The target was enolase from Sporomusaceae.

Target sequence: MDGAVNIFSGGKKASNTLDFCRFMIVPIGQLTAAESHQMCTEVYHTVEQILNNLGRSACIDGDGGFTPNLVSNEEGLAVIVGAVQKAGYKAGEQIALAVEVAASDYYENGEYNFPGEGFICTTKEMVEYYARLVEQYPIFAIQGAMAREDQQGWELLARRLGDKVHIS

Starting minibinder: GRVLSFRTRVRIKDELLARLAAVDDPTDEDVQQRIIDEIAAEEEDPELARQRLENFARVVRLR

Structure prediction before any mutation:
């Protein structure tokens, strides 16, 4: 994804509590490449400031993403939106969010089990979970959104959100 | 670990938001905790419900 910057890292094999594998920011406005890079750099450092103020770890992994122990994926999204606004930019107009879920890592016996989130859900409930996040946060893309073998899930997700969010 | 069903998680989150819409300062931690304790007390697993609502209240305070 061109122009994306990794903000948080998580996932099933990560040492922290975030279930989504990557949280990213993506420039979506009419800025030049240099302006977009500056905007993303400012947001990245603003996230670091917010984590420090919350008393959360700002340690980075090899992709440059912070690895805090947040209480939910939604807290991660809220911190990023807060950082965009604090840096002086308009979330949903100049910069948006993207996530890599790697949902196959959590799918077993027809259900998704997210230990960091503290819930288990069906395919239909997973689609509703994404729909609620997309309604609340300026999400541009959801990568790895459903398990590879969950064909009904990919079809339902595309029907529900495919005209609103890049699904892959 | 113990988990809430997705339906229960959504229901108690929506209930917290509904009650917070009726207060003067929905980010007031003491007000949030009082409401959280009331909602959680009605649940099959009150401690797990309390934990999930406290986690979500952190998100509300970030908004």
């Amino acid at each position: 994804m061109d122009g994306a910057v990794n903000i948080f890292s998580g996932g099933k094999k990560a040492s922290n509590t975030l279930d989504f594998c990557r949280f990213m920011i993506v420039p979506i406005g009419q800025l030049t490449a240099a302006e977009s890079h500056q905007m993303c750099t400012e947001v990245y450092h603003t996230v670091e400031q917010i984590l420090n103020n919350l008393g959360r770890s700002a340690c980075i992994d090899g992709d440059g993403g912070f690895t805090p122990n947040l209480v939910s994926n939604e807290e991660g999204l809220a911190v990023i939106v807060g950082a965009v606004q604090k840096a002086g930019y308009k979330a949903g107009e100049q910069i948006a969010l993207a996530v890599e879920v790697a949902a196959s890592d959590y799918y077993e016996n027809g259900e998704y089990n997210f230990p960091g989130e503290g819930f288990i859900c069906t395919t239909k409930e997973m689609v509703e979970y994404y729909a609620r996040l997309v309604e609340q946060y300026p999400i541009f893309a959801i990568q790895g959104a459903m398990a590879r073998e969950d064909q009904q899930g990919w079809e339902l997700l595309a029907r529900r959100l495919g005209d609103k969010v890049h699904i892959s | 670990g113990r988990v809430l069903s997705f339906r229960t998680r959504v229901r108690i989150k929506d209930e917290l938001l509904a009650r917070l819409a009726a207060v003067d300062d929905p980010t007031d931690e003491d007000v949030q905790q009082r409401i959280i304790d009331e909602i959680a007390a009605e649940e099959e697993d009150p401690e797990l419900a309390r934990q999930r609502l406290e986690n979500f209240a952190r998100v509300v305070r970030l908004r």

All structures and outcomes described here were computed, not measured.

## Candidate 1

Against the starting design, the binder carrying L4G, V10I and N55L was predicted to bind far more weakly. No reliable pose emerged. Originally, loop residue L4 had grazed target G118–I120, V10 had rested against target R132, and N55 against target V71. These light contacts did not explain the drop.

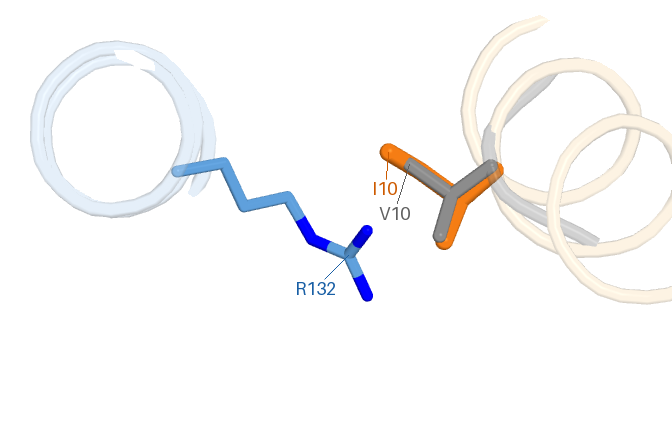
V10I near target R132, overlaid on the earlier pose, with the old side chain gray, the new orange and target residues blue. Each close-up shows one of several predicted models, with close polar atoms joined by dashes; the description keeps to bonds found in a majority of the models.

## Candidate 2

With F6L, D14A and L62A in place, modelled binding became much looser, and the placement was uncertain. In the incumbent, still the starting design, F6 of helix 1 lay against target F119, C121, E125, E128 and Y129. D14 paired with target R132, and L62 touched target E75 and A78. Smaller side chains plausibly weakened both packing and charge pairing.

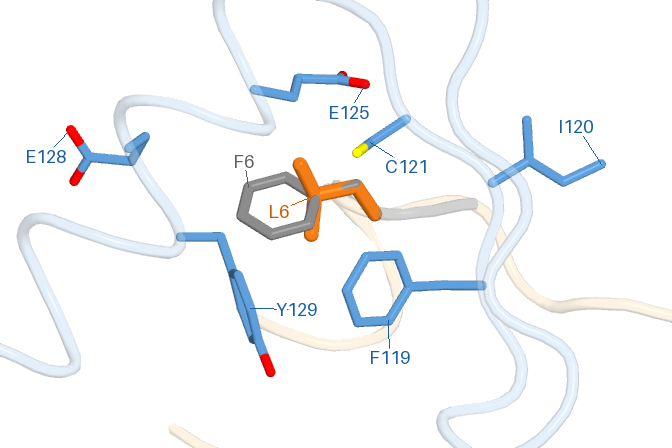
F6L beside target F119, C121 and Y129, overlaid on the earlier pose.

## Candidate 3

For F6Q, R9M and R63H, the predicted change in binding was a large decrease. No dependable complex formed. Glutamine replaced a buried-looking aromatic ring with a polar group, while the arginines that had formed salt bridges, R9 to target E117 and R63 to target E74, were gone. Any of these could have contributed.

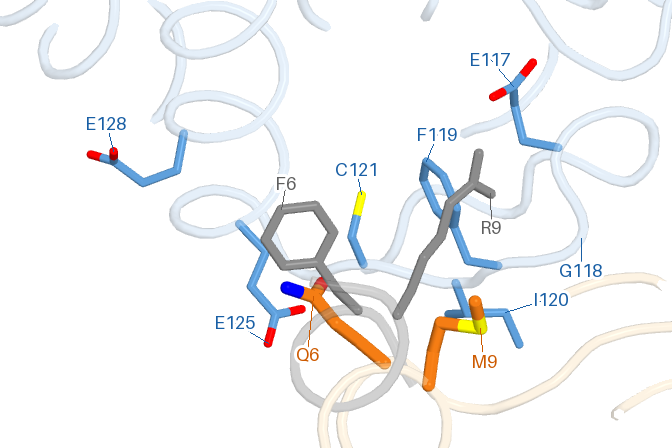
F6Q and R9M near target E117, F119 and C121.

## Candidate 4

R58H, L62I and R63L together seemed to help predicted binding, and this variant became the incumbent. On helix 3, R58 had paired with target E75 but sat near the like-charged target R56. H58 hydrogen-bonded to both, probably easing repulsion. I62 added target V79 to its packing, and terminal L63 traded contacts with target E74 and Q136 for A78 and Y137. Binder R9 lost its hydrogen bond and packing with target E117, though their salt bridge remained.

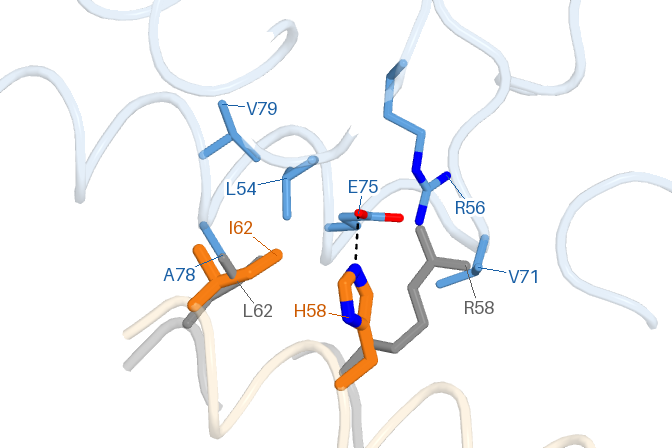
R58H and L62I near target R56, E75, A78 and V79.

## Candidate 5

The takeaway for F6R, R9E and K13E was that computed binding deteriorated sharply. The model found no convincing pose. R9 and K13 had paired with target E117 and E74, so glutamates there would likely be repelled, and arginine put a charge where the F6 ring had packed.

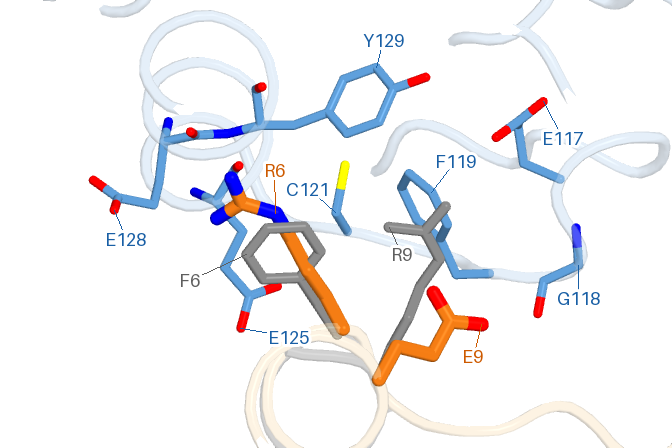
F6R and R9E near target E117 and F119, overlaid on the earlier pose.

## Candidate 6

With F6W, D14R and I62L, the binder was expected to bind much less tightly. Its position was unresolved. D14R turned the salt-bridge partner of target R132 into a like charge, and tryptophan may have been too bulky for the F6 site. I62L restored the starting residue.

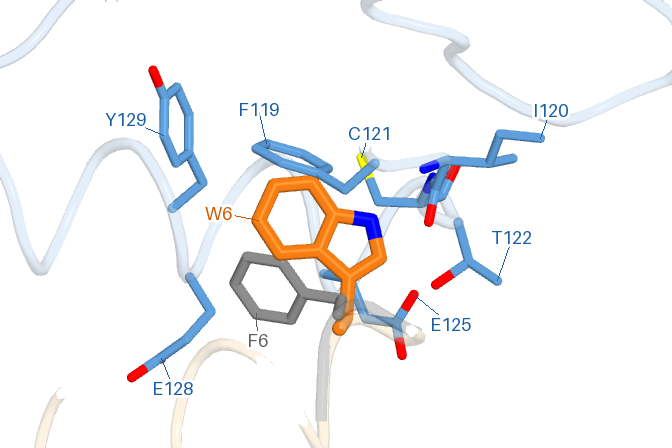
F6W among target F119, C121 and Y129, overlaid on the earlier pose.

## Candidate 7

Relative to the incumbent, the F6W, K13L and N55S variant was a far weaker predicted binder. It also lacked a trustworthy pose. Leucine could not replace K13's salt bridge to target E74, and serine offered target V71 less surface. Tryptophan again came with other substitutions, leaving its own effect unknown.

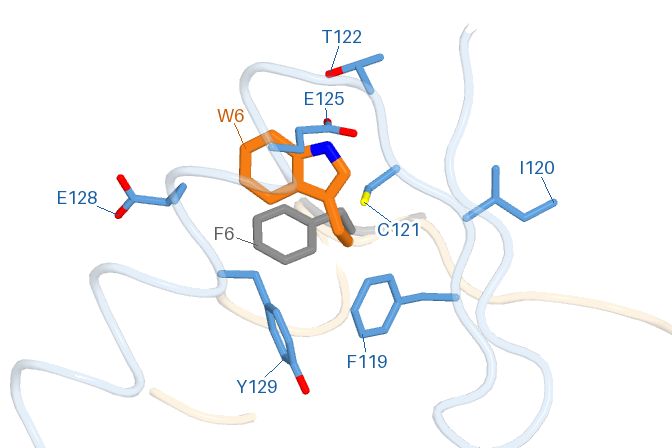
F6W near target F119, E125 and Y129, overlaid on the earlier pose.

## Candidate 8

Once L4A, F6L and R9L were introduced, the binder held the target much more loosely in the prediction. L6 kept target F119, C121 and E125 but did not reach E128 or Y129. L9 still touched target F119 but gave up the E117 salt bridge. New hydrogen bonds from binder A4 and R52 to the target G118 backbone apparently could not compensate.

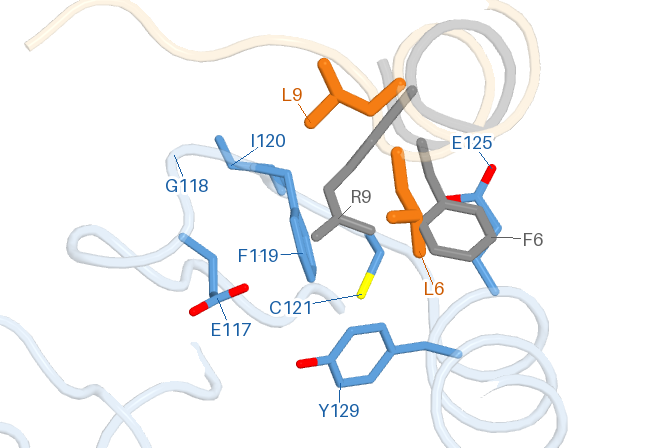
F6L and R9L near target E117, F119 and Y129.

## Candidate 9

For R9W and R52V, the computed change in binding was an increase, making this the new incumbent. W9 gave up the salt bridge to target E117 but hydrogen-bonded to its backbone and packed against target F119 and Y129, aromatic neighbours well suited to an indole ring. Position 52 was marginal before and after.

Binder L4 and F6 gained backbone hydrogen bonds with target strand residue I120, and N55 bonded to the target V71 backbone, while I62 lost target V79. Tryptophan looked the likelier contributor, but was not tested alone.

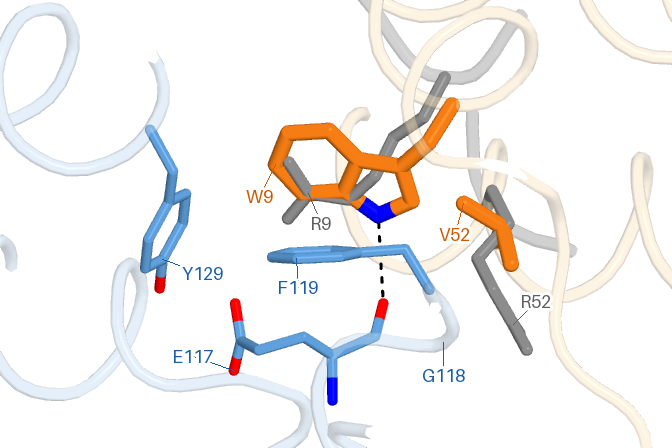
R9W and R52V near target E117, G118, F119 and Y129.

## Candidate 10

L4K, R7Q and V59D appeared to hurt modelled binding badly. No pose was credible. V59 had packed against target E74 and E75, where aspartate would probably be repelled. L4 had bonded to target G118 and I120 through its backbone, and R7 had only brushed target E125, so their roles were less clear.

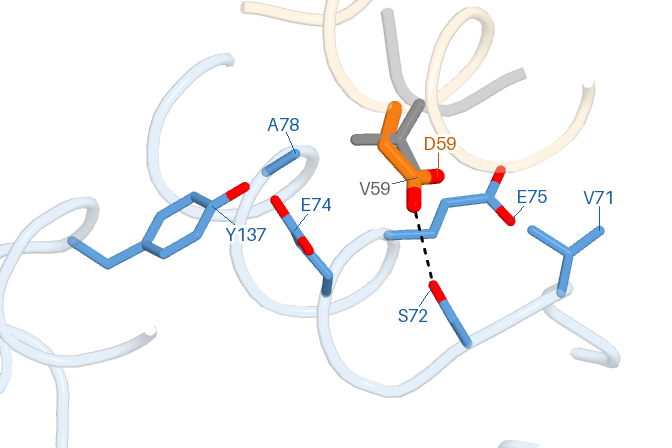
V59D near target E74 and E75.

## Candidate 11

The upshot of W9Y, V10S and H58R was that predicted binding declined. Y9 kept target F119 but lost Y129 and the E117 backbone bond. S10 scarcely reached target R132. R58 regained its salt bridge to target E75, along with the unfavourable closeness to R56. These changes seemingly outweighed binder I62's renewed contact with target V79.

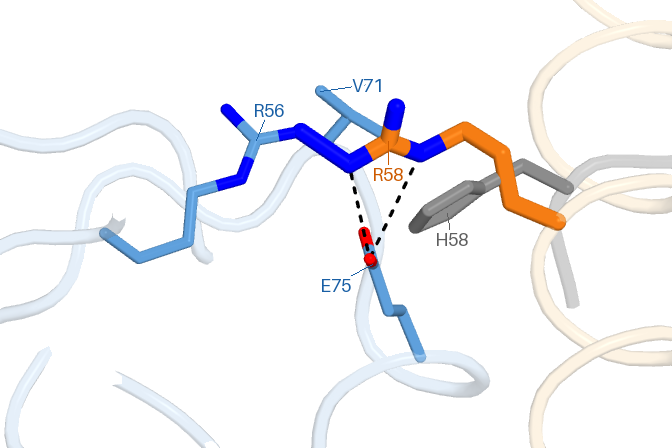
H58R near target R56, V71 and E75.

## Candidate 12

With L4I, F6I and V59Y, the binder was expected to attach far less tightly. It could not be placed with confidence. Isoleucine lacked the flat ring that F6 had laid against target F119 and Y129, and tyrosine may have crowded target E74 and E75, where valine had fitted.

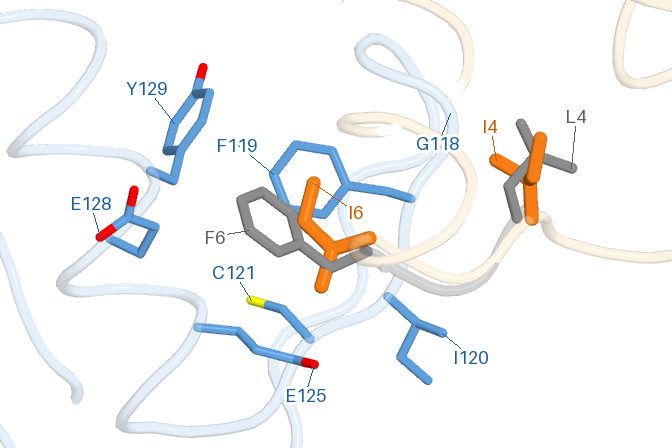
F6I and L4I near target G118–C121, overlaid on the earlier pose.

## Candidate 13

Compared with the incumbent, the W9R, H58I and I62L variant bound far more weakly in the model. R9 retained target F119 and the E117 backbone bond but not Y129. I58 packed on target V71 and E75 but could not hydrogen-bond to R56 or E75. The backbone bonds from binder L4 and F6 to the target strand also vanished. L62 added target L54 and V79, evidently too little to offset this.

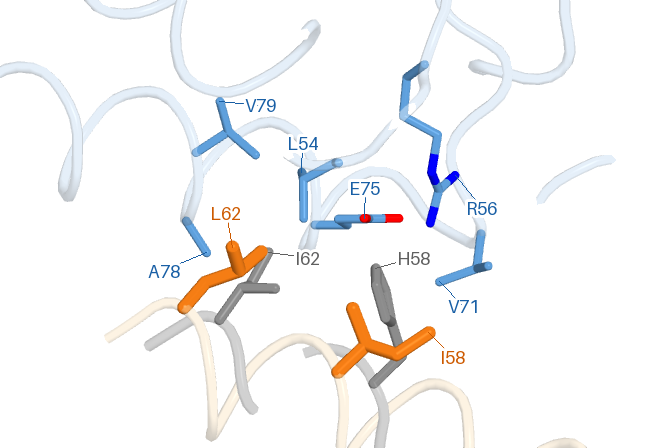
I62L and H58I near target L54, R56, E75 and V79.

## Candidate 14

After F6L, V10I and K13A, the predicted hold on the target was much looser. No firm pose was obtained. The variant lacked both the F6 ring and K13's charge opposite target E74, plausibly larger losses than anything caused by enlarging V10 beside target R132.

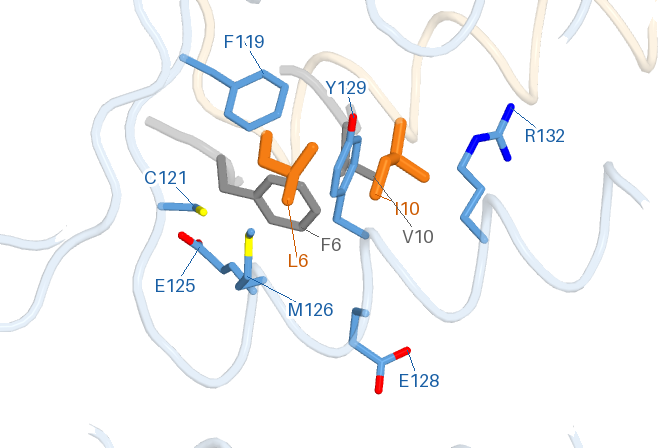
F6L and V10I near target F119, Y129 and R132.

## Candidate 15

For V3S, F6I and W9S, computed binding showed a large decrease. The docking was unreliable. V3 had covered target G118–I120, and F6 and W9 had shared target F119 and Y129. Removing both rings and adding small polar serines probably stripped away much of the hydrophobic contact.

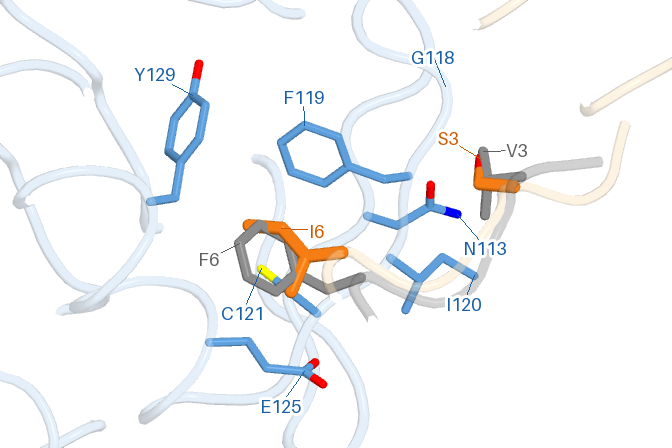
F6I and V3S near target G118–C121 and Y129.

## Candidate 16

F6H and N55I seemed to cost a great deal of predicted binding. The arrangement of the complex was left in doubt. Histidine offered target F119 and Y129 a smaller, more polar ring, and isoleucine had no side-chain group to continue N55's hydrogen bond to the target V71 backbone.

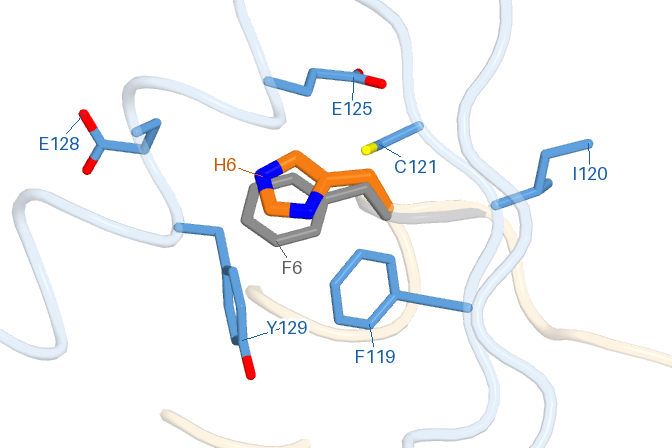
F6H beside target F119, C121 and Y129, overlaid on the earlier pose.

## Candidate 17

The bottom line for K13Y, N55W and V59F was that modelled binding fell steeply. No well-defined pose resulted. Tyrosine removed the positive charge facing target E74, while large rings at 55 and 59 may have pushed helix 3 away from target V71, E74 and E75.

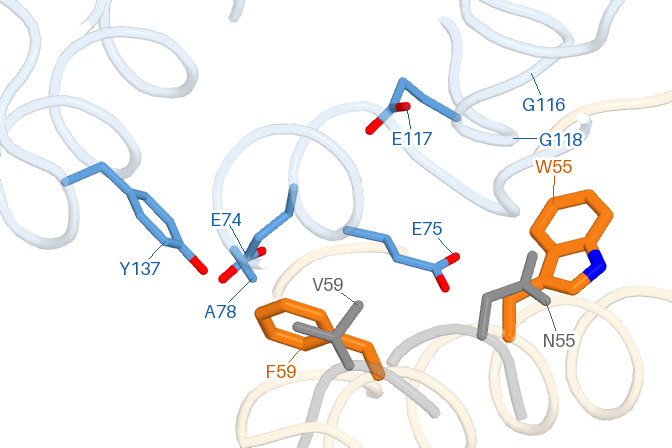
V59F and N55W near target E74, E75 and E117.

## Candidate 18

With D14T and V52N, the binder was expected to bind less tightly. T14 made no lasting target contact where D14 had paired with target R132, the likeliest source of the decline. N52 only skimmed target E117 and G118, and binder N55 lost its bond to the target V71 backbone.

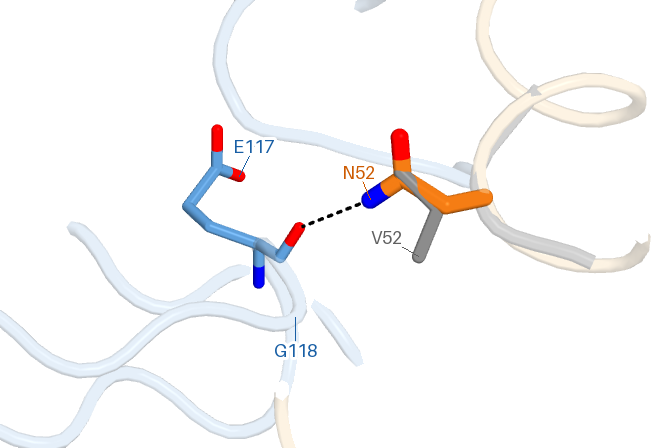
V52N near target E117 and G118.

## What the predictions favor

The best design was candidate 9, which carried R9W, R52V, R58H, L62I and R63L. It had a confidently modelled interface and was predicted to bind far better than the start.

Final sequence: GRVLSFRTWVRIKDELLARLAAVDDPTDEDVQQRIIDEIAAEEEDPELARQVLENFAHVVRIL

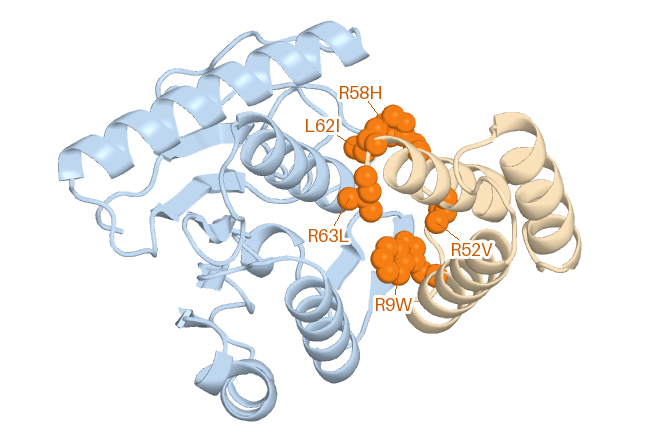
The final complex, with the target pale blue, the binder pale orange and side chains that differ from the start as orange spheres.

Because substitutions always came in groups, preferences at single positions are inferences. The predictions favored phenylalanine at binder position 6 and tryptophan at 9, both against target F119 and Y129. Every candidate replacing F6 fared far worse. Alongside, binder V3 packed on the target's G118–I120 strand, L4 and F6 bonded to its backbone, and V10 rested on target R132.

They also favored complementary charges, with binder K13 opposite target E74 and D14 opposite R132. On helix 3, the preferred pattern was asparagine at 55 for the target V71 backbone, histidine at 58 between target R56 and E75, a compact valine at 59, and aliphatic residues at 62 and 63 over target A78.

The changes to avoid appeared to be losing either aromatic residue, removing or reversing the charges at 13 and 14, restoring arginine at 58, and placing acidic or bulky side chains at 59.